Biochemist: The target is the Blr7684 protein from Bradyrhizobium, and the binder is a nanobody, numbered sequentially along its chain.

Target: MSSVLRFQRPRKLKSGTSPSDQRLPDVLANVAALLSQVEALKIKTADDARQAIFLLELANTCIRLIVGQTNLDEEVRKALLAHSAMIDMRLGAARRDASILKS

Starting nanobody: EVQLVESGGGVVQPGGSLRLSCVASRIPFILTSMAWYRQTPGNQRDWLATISIGGKPNYADSVKGRFTVSRDNAKNTVYLQMNSLRPEDTALYYCRDESLDYWGQGTLVTVSS

Modelled complex:
């Protein structure tokens, strides 16, 4: 079950965040939840691998949206890009699993 | 600049307890696996505990049952609760960002009668 789909009551951000940085903590929490679900997933079948691919692609999409923000701290941007690169490596592995494992 | 700042070190008697904190800045902390290491003079750093992004801890055998790692993502902080301390736990304790390979400066723990 993906916690991303539920968004446990959207978080309300307090004043003090920049205008273009409005939902960063919420989006990061959603990415963390997606990655945690992948970590908990034991890939035994091609269907498991396809589920991991879906979760990883969604996490990467969320990261790319954050990285495009103009008011993002540059060290945070760099770290997010590094996480995206690690997700790309995991996607490659999951795609290989999906092609060689049985359903 | 990315910083990991440890605190909470000090002098404690054998059998005592101490809680270390490590505050991270300028990283997406909630996406980061965090770890604790320690080092004595003349030796390499020894891994003690890791806490995953999902909050799952893992421990070295030498501290399992005595040390507890935890995280507070709202405060960008990882903790190490150390119980039943022994003189051989005397060391400089470091936190580490396992995902991006950043290290803190260390906090000194001395266990002495």

Where is the site?

Structural biologist: It spans two largely helical stretches of the target, Leu28 to Glu39 and Asp73 to Met86. The nanobody's CDR1 lays Pro28, Ile30 and Leu31 on this mostly nonpolar surface, flanked by Ile53 of CDR2 and Leu100 of CDR3. All structures and outcomes here are predictions, with no measurements behind them.

Biochemist: What does P28S+L100T do?

Structural biologist: The modelled interaction gets much weaker. In the parent sequence, our running best, Pro28 rests on target Ala79 and Leu80, and Leu100 on Ala79. Polar replacements probably suit that patch poorly, but the variant has no reliable pose to inspect.

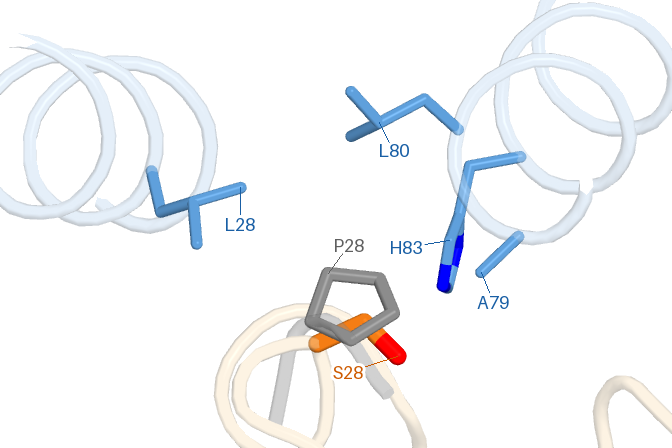
P28S near target Leu28, Ala79, Leu80 and His83, with the old side chain gray, the new one orange and target residues blue. Only one of the repeated predictions is pictured each time, with dashes for its possible hydrogen bonds; the text counts only contacts that most of the models share.

Biochemist: And P28F+T32D?

Structural biologist: It is inferior by the score, and its placement is uncertain. Phenylalanine may be too bulky for proline's place, while aspartate adds charge where CDR1's Thr32 grazes target His83.

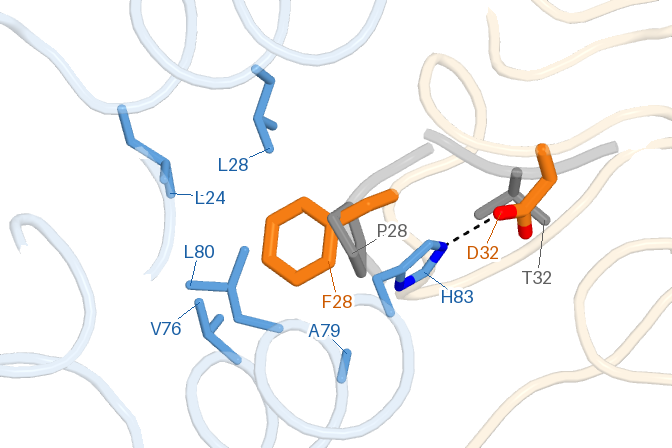
P28F+T32D with target Leu28, Ala79, Leu80 and His83.

Biochemist: How about R26N+L31P+G54Y?

Structural biologist: The calculation strongly disfavors it and finds no dependable pose. It removes the CDR1 salt bridge from Arg26 to target Asp73, and the leucine lying against target Leu28, Val31, Ala32 and His83. It also puts a large CDR2 ring beside target Ser36 and Glu39. Any of these could hurt.

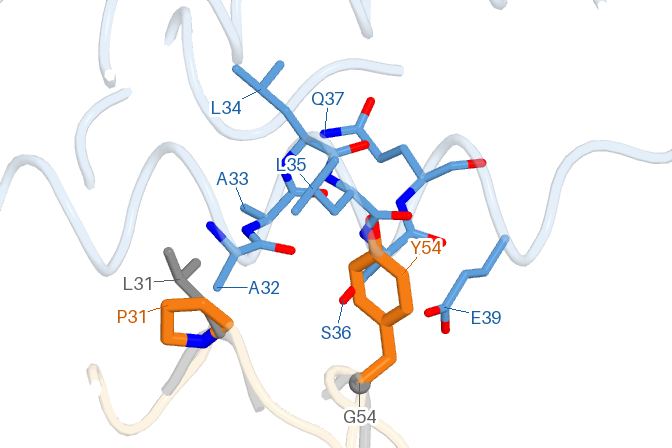
L31P+G54Y laid onto the parent's pose, near target Ala32, Leu35, Ser36 and Glu39.

Biochemist: What happens with T32I+L100I+Y102I?

Structural biologist: It is far inferior by the score. Isoleucines may fit badly beside target His83 and Ala79, while CDR3's Tyr102, which has no stable target contact, could support its own loop. No clear pose emerges to settle this.

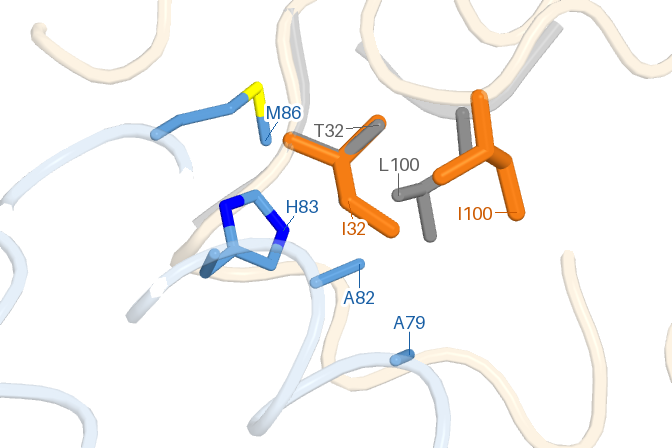
T32I+L100I overlaid on the parent's pose, with target Ala79, Ala82, His83 and Met86.

Biochemist: And L31V+L100K?

Structural biologist: The modelled interaction weakens sharply, leaving no trustworthy pose. Valine may not reach across the patch that Leu31 covers, and lysine brings charge to the target's nonpolar Ala79.

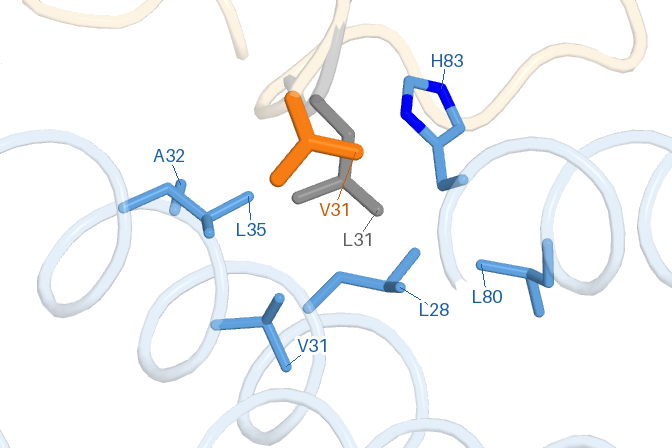
L31V laid onto the parent's pose, among target Leu28, Val31, Ala32 and His83.

Biochemist: What of I30Y+S52R?

Structural biologist: It is disfavored by the calculation. Ile30 sits against target Leu28, Ala29 and Ala32, and CDR2's Ser52 brushes target Glu39. Arginine could in principle pair with that acid, but the pose is unresolved, and both replacements may be too large.

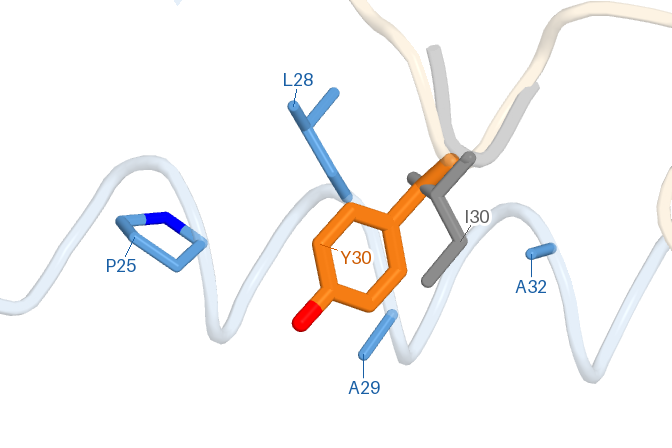
I30Y beside target Pro25, Leu28, Ala29 and Ala32.

Biochemist: How does R26N+G54Q fare?

Structural biologist: By the score it is far inferior, with no convincing pose. Asparagine cannot replace arginine's charge near target Asp73 and Glu75, and glutamine may crowd target Ser36 and Glu39.

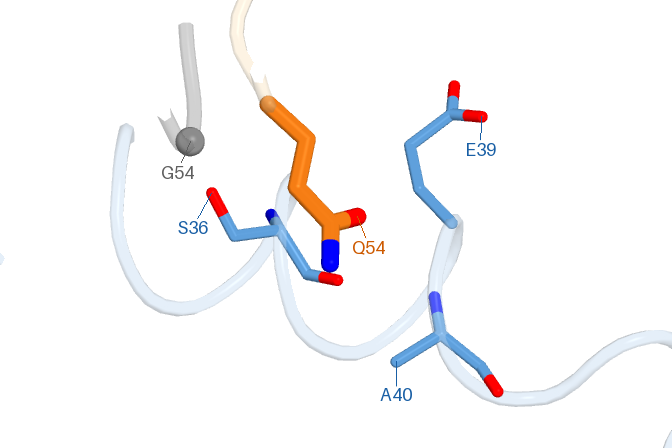
G54Q near target Ser36, Glu39 and Ala40.

Biochemist: And L31F+Y102I?

Structural biologist: The calculation heavily disfavors it and cannot place it reliably. Leu31's niche by target Val31 and His83 may demand shape as well as hydrophobicity, though losing the nanobody's Tyr102 could also matter.

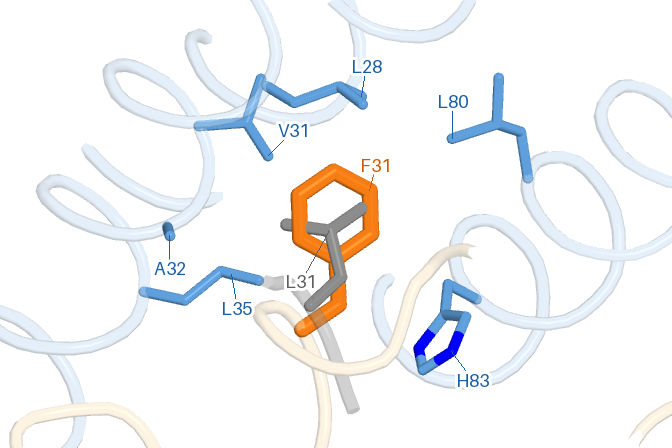
L31F among target Leu28, Val31, Ala32 and His83.

Biochemist: What about T32S+S99A?

Structural biologist: The modelled interaction gets much stronger, and this becomes the parent sequence. Ser32 hydrogen-bonds to target His83, which threonine only grazes. In CDR3, Ala99 settles against target Met86, which serine hardly reaches, and Ile53 gains contact with target Ala32. Shedding threonine's methyl may allow a closer fit.

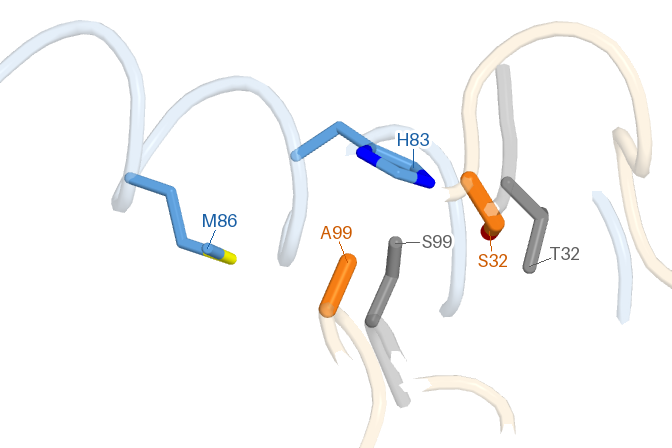
T32S+S99A with target His83 and Met86.

Biochemist: What does P28V+A99S do?

Structural biologist: It is about level by the score, so the parent sequence stays. Valine keeps proline's contacts with target Leu28 and Leu80 but loses Ala79. Packing against target Met86 fades and the Asp73 salt bridge goes, perhaps offset by a new hydrogen bond from Ile53's backbone to target Glu39.

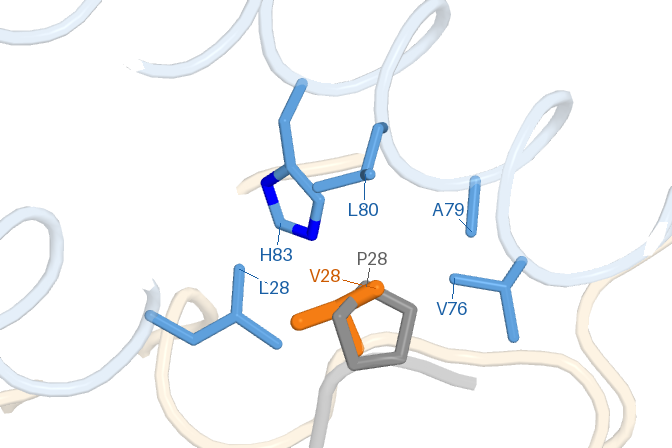
P28V near target Leu28, Ala79 and Leu80.

Biochemist: And G54P+L100F?

Structural biologist: It is strongly disfavored by the calculation and lacks a settled pose. Proline may distort CDR2 near target Glu39, and phenylalanine may overfill leucine's place on target Ala79 and His83.

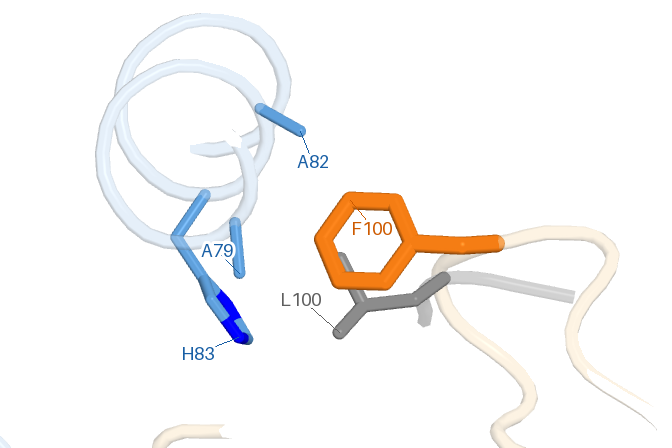
L100F beside target Ala79, Ala82 and His83.

Biochemist: How about L31H+G54Y?

Structural biologist: The modelled interaction gets far weaker. The nanobody adopts a different pose, where neither new residue holds a target contact. Polar histidine plausibly disrupts Leu31's packing around target Val31 and Ala32, and tyrosine may not fit glycine's space.

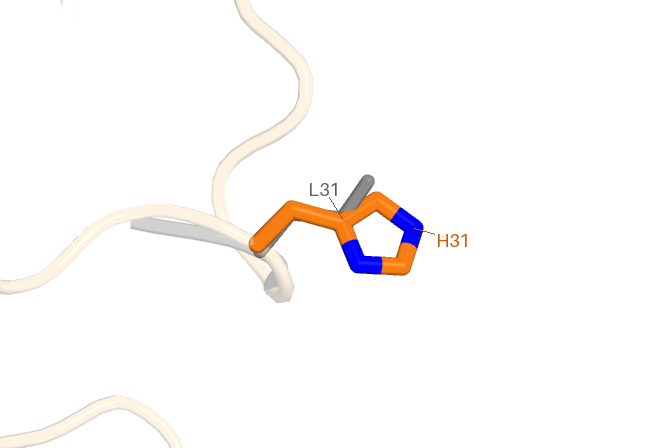
L31H with the old binder laid onto the new pose, and no target residue close enough to draw.

Biochemist: What happens with P28L+I53Y?

Structural biologist: It is far inferior by the score. Pro28 fits against target Leu28, Ala79 and Leu80, and Ile53 against target Ala32 and Leu35. Both replacements are larger, so crowding is plausible, but no reliable pose confirms it.

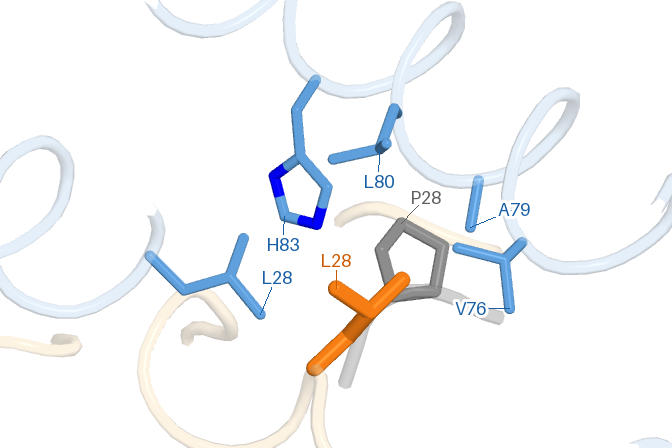
P28L near target Leu28, Ala79 and Leu80.

Biochemist: And P28V+S32T?

Structural biologist: The calculation disfavors it. Valine again gives up target Ala79, the Asp73 salt bridge goes, and threonine loses the hydrogen bond to target His83. Since P28V+A99S is roughly neutral, Ser32 appears to matter more than Ala99.

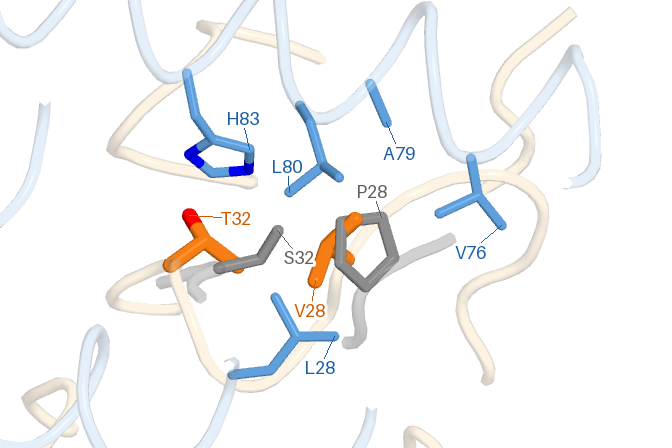
P28V+S32T with target Leu28, Ala79, Leu80 and His83.

Biochemist: What of I53L+A99S?

Structural biologist: It is superior by the score, and both mutations carry forward. Leu53 meets target Ala32 and Leu35 just as isoleucine does, while Ser99 only skims target Met86 and Ser32 loses its hydrogen bond. The contacts don't explain the gain, though leucine's shape may fit the helix better.

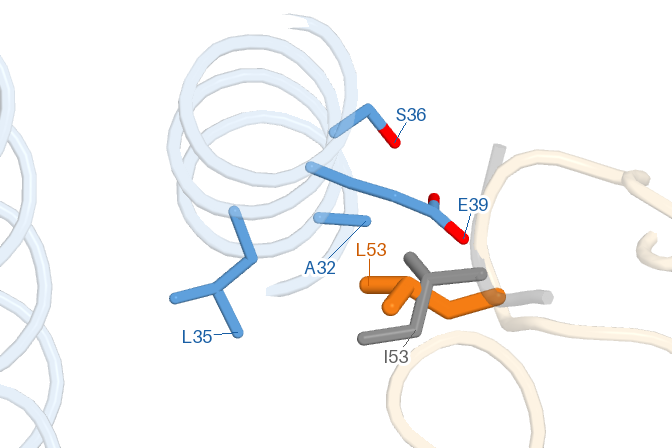
I53L beside target Ala32, Leu35, Ser36 and Glu39.

Biochemist: How does K56Y+N58T+D101G fare?

Structural biologist: The modelled interaction gets stronger, and all three enter the parent sequence. In CDR2, Tyr56 lightly touches target Glu39, whereas lysine has no lasting contact. Nanobody positions 58 in CDR2 and 101 in CDR3 make no stable target contact before or after, so the benefit may be indirect and cannot be assigned to one mutation.

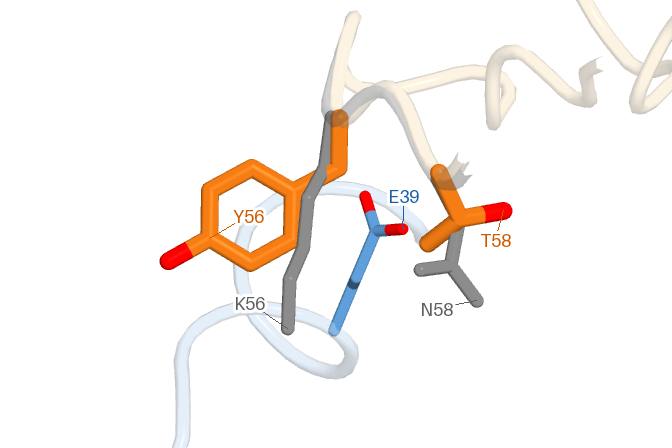
K56Y+N58T with target Glu39.

Biochemist: And P28T+G54A?

Structural biologist: It is inferior by the score. Threonine keeps target Ala79 and Leu80 but loses Leu28. Ala54 leans on target Ser36 and Glu39, replacing the backbone hydrogen bond that Gly54 now makes to Glu39. Arg26's salt bridge also moves from target Asp73 to Glu75.

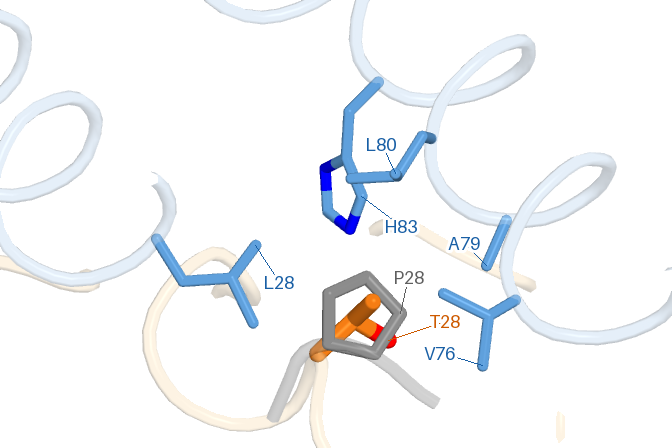
P28T near target Leu28, Val76, Ala79 and Leu80.

Biochemist: What about S33T+G54A?

Structural biologist: The calculation has no real preference, so the parent sequence stays. Nanobody position 33, in CDR1, holds no target contact either way, and Ala54 trades the bond to target Glu39 for packing against Ser36. Alanine seems tolerable, which points to P28T as the likelier problem in the previous variant.

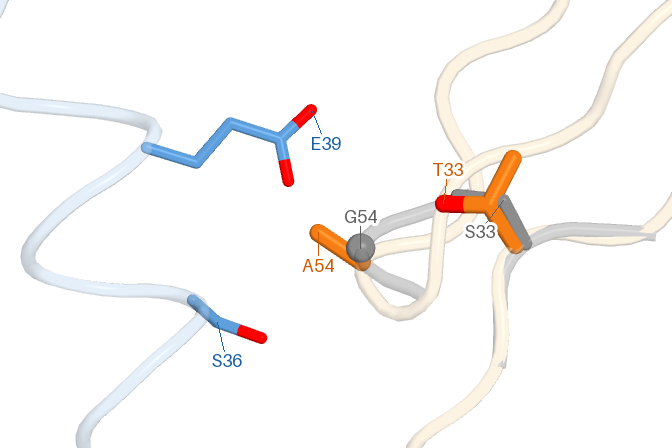
S33T+G54A with target Ser36 and Glu39.

Biochemist: What does S32M+S99R do?

Structural biologist: The modelled interaction becomes much weaker. Both serines lightly touch target His83. In their place, Met32 merely brushes target Ala79, while Arg99 lies against target Ala82 and His83. Despite some new contacts, Arg26 loses target Asp73 and Glu75, and Pro28 loses target Leu28, suggesting that the long side chains displace CDR1.

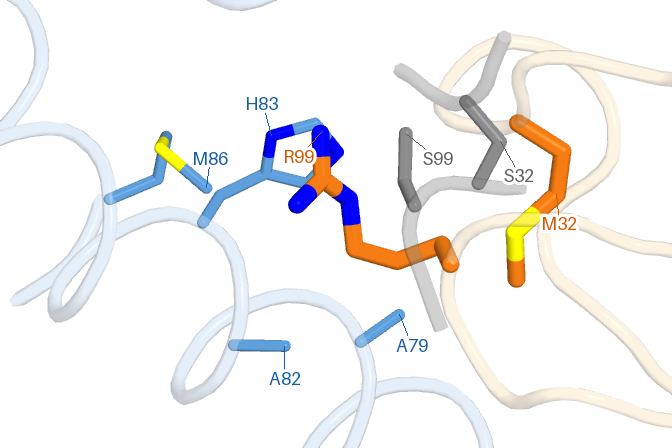
S32M+S99R near target Ala79, Ala82, His83 and Met86.

Biochemist: Which design is best overall?

Structural biologist: The one carrying T32S+I53L+K56Y+N58T+D101G. It is far superior to the start by the score, and its interface is confidently predicted.

Its sequence: EVQLVESGGGVVQPGGSLRLSCVASRIPFILSSMAWYRQTPGNQRDWLATISLGGYPTYADSVKGRFTVSRDNAKNTVYLQMNSLRPEDTALYYCRDESLGYWGQGTLVTVSS

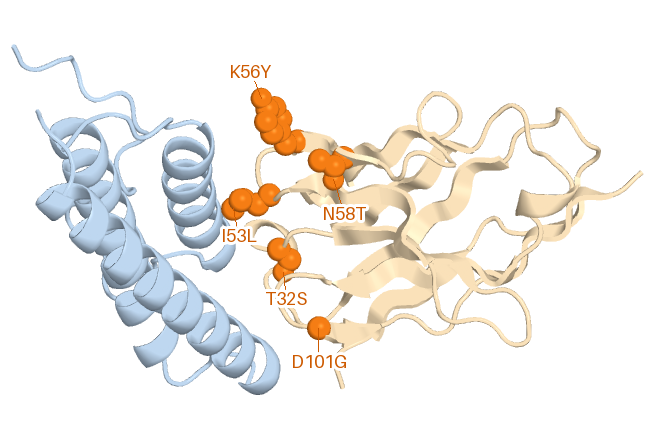
The whole final complex, with the target pale blue, the binder pale orange and side chains that differ from the start as orange spheres.

Biochemist: So what does this target want from a binder?

Structural biologist: The predictions favor moderately sized nonpolar side chains on its helices: Pro28 against target Leu28, Ala79 and Leu80, Ile30 and Leu31 around target Ala32, Leu53 against target Ala32 and Leu35, and Leu100 against target Ala79 and His83. The target's acids take polar partners, with Arg26 pairing with Asp73, and Ser52 and the Gly54 backbone hydrogen-bonding to Glu39.

They also favor small nanobody residues nearby: serine at 32, serine or alanine at 99, and glycine or alanine at 54. Variants that put aromatic rings at the nonpolar contact positions, or replace Arg26, Leu31 or Leu100, are disfavored. Because the mutations come in combinations, each individual preference remains an inference.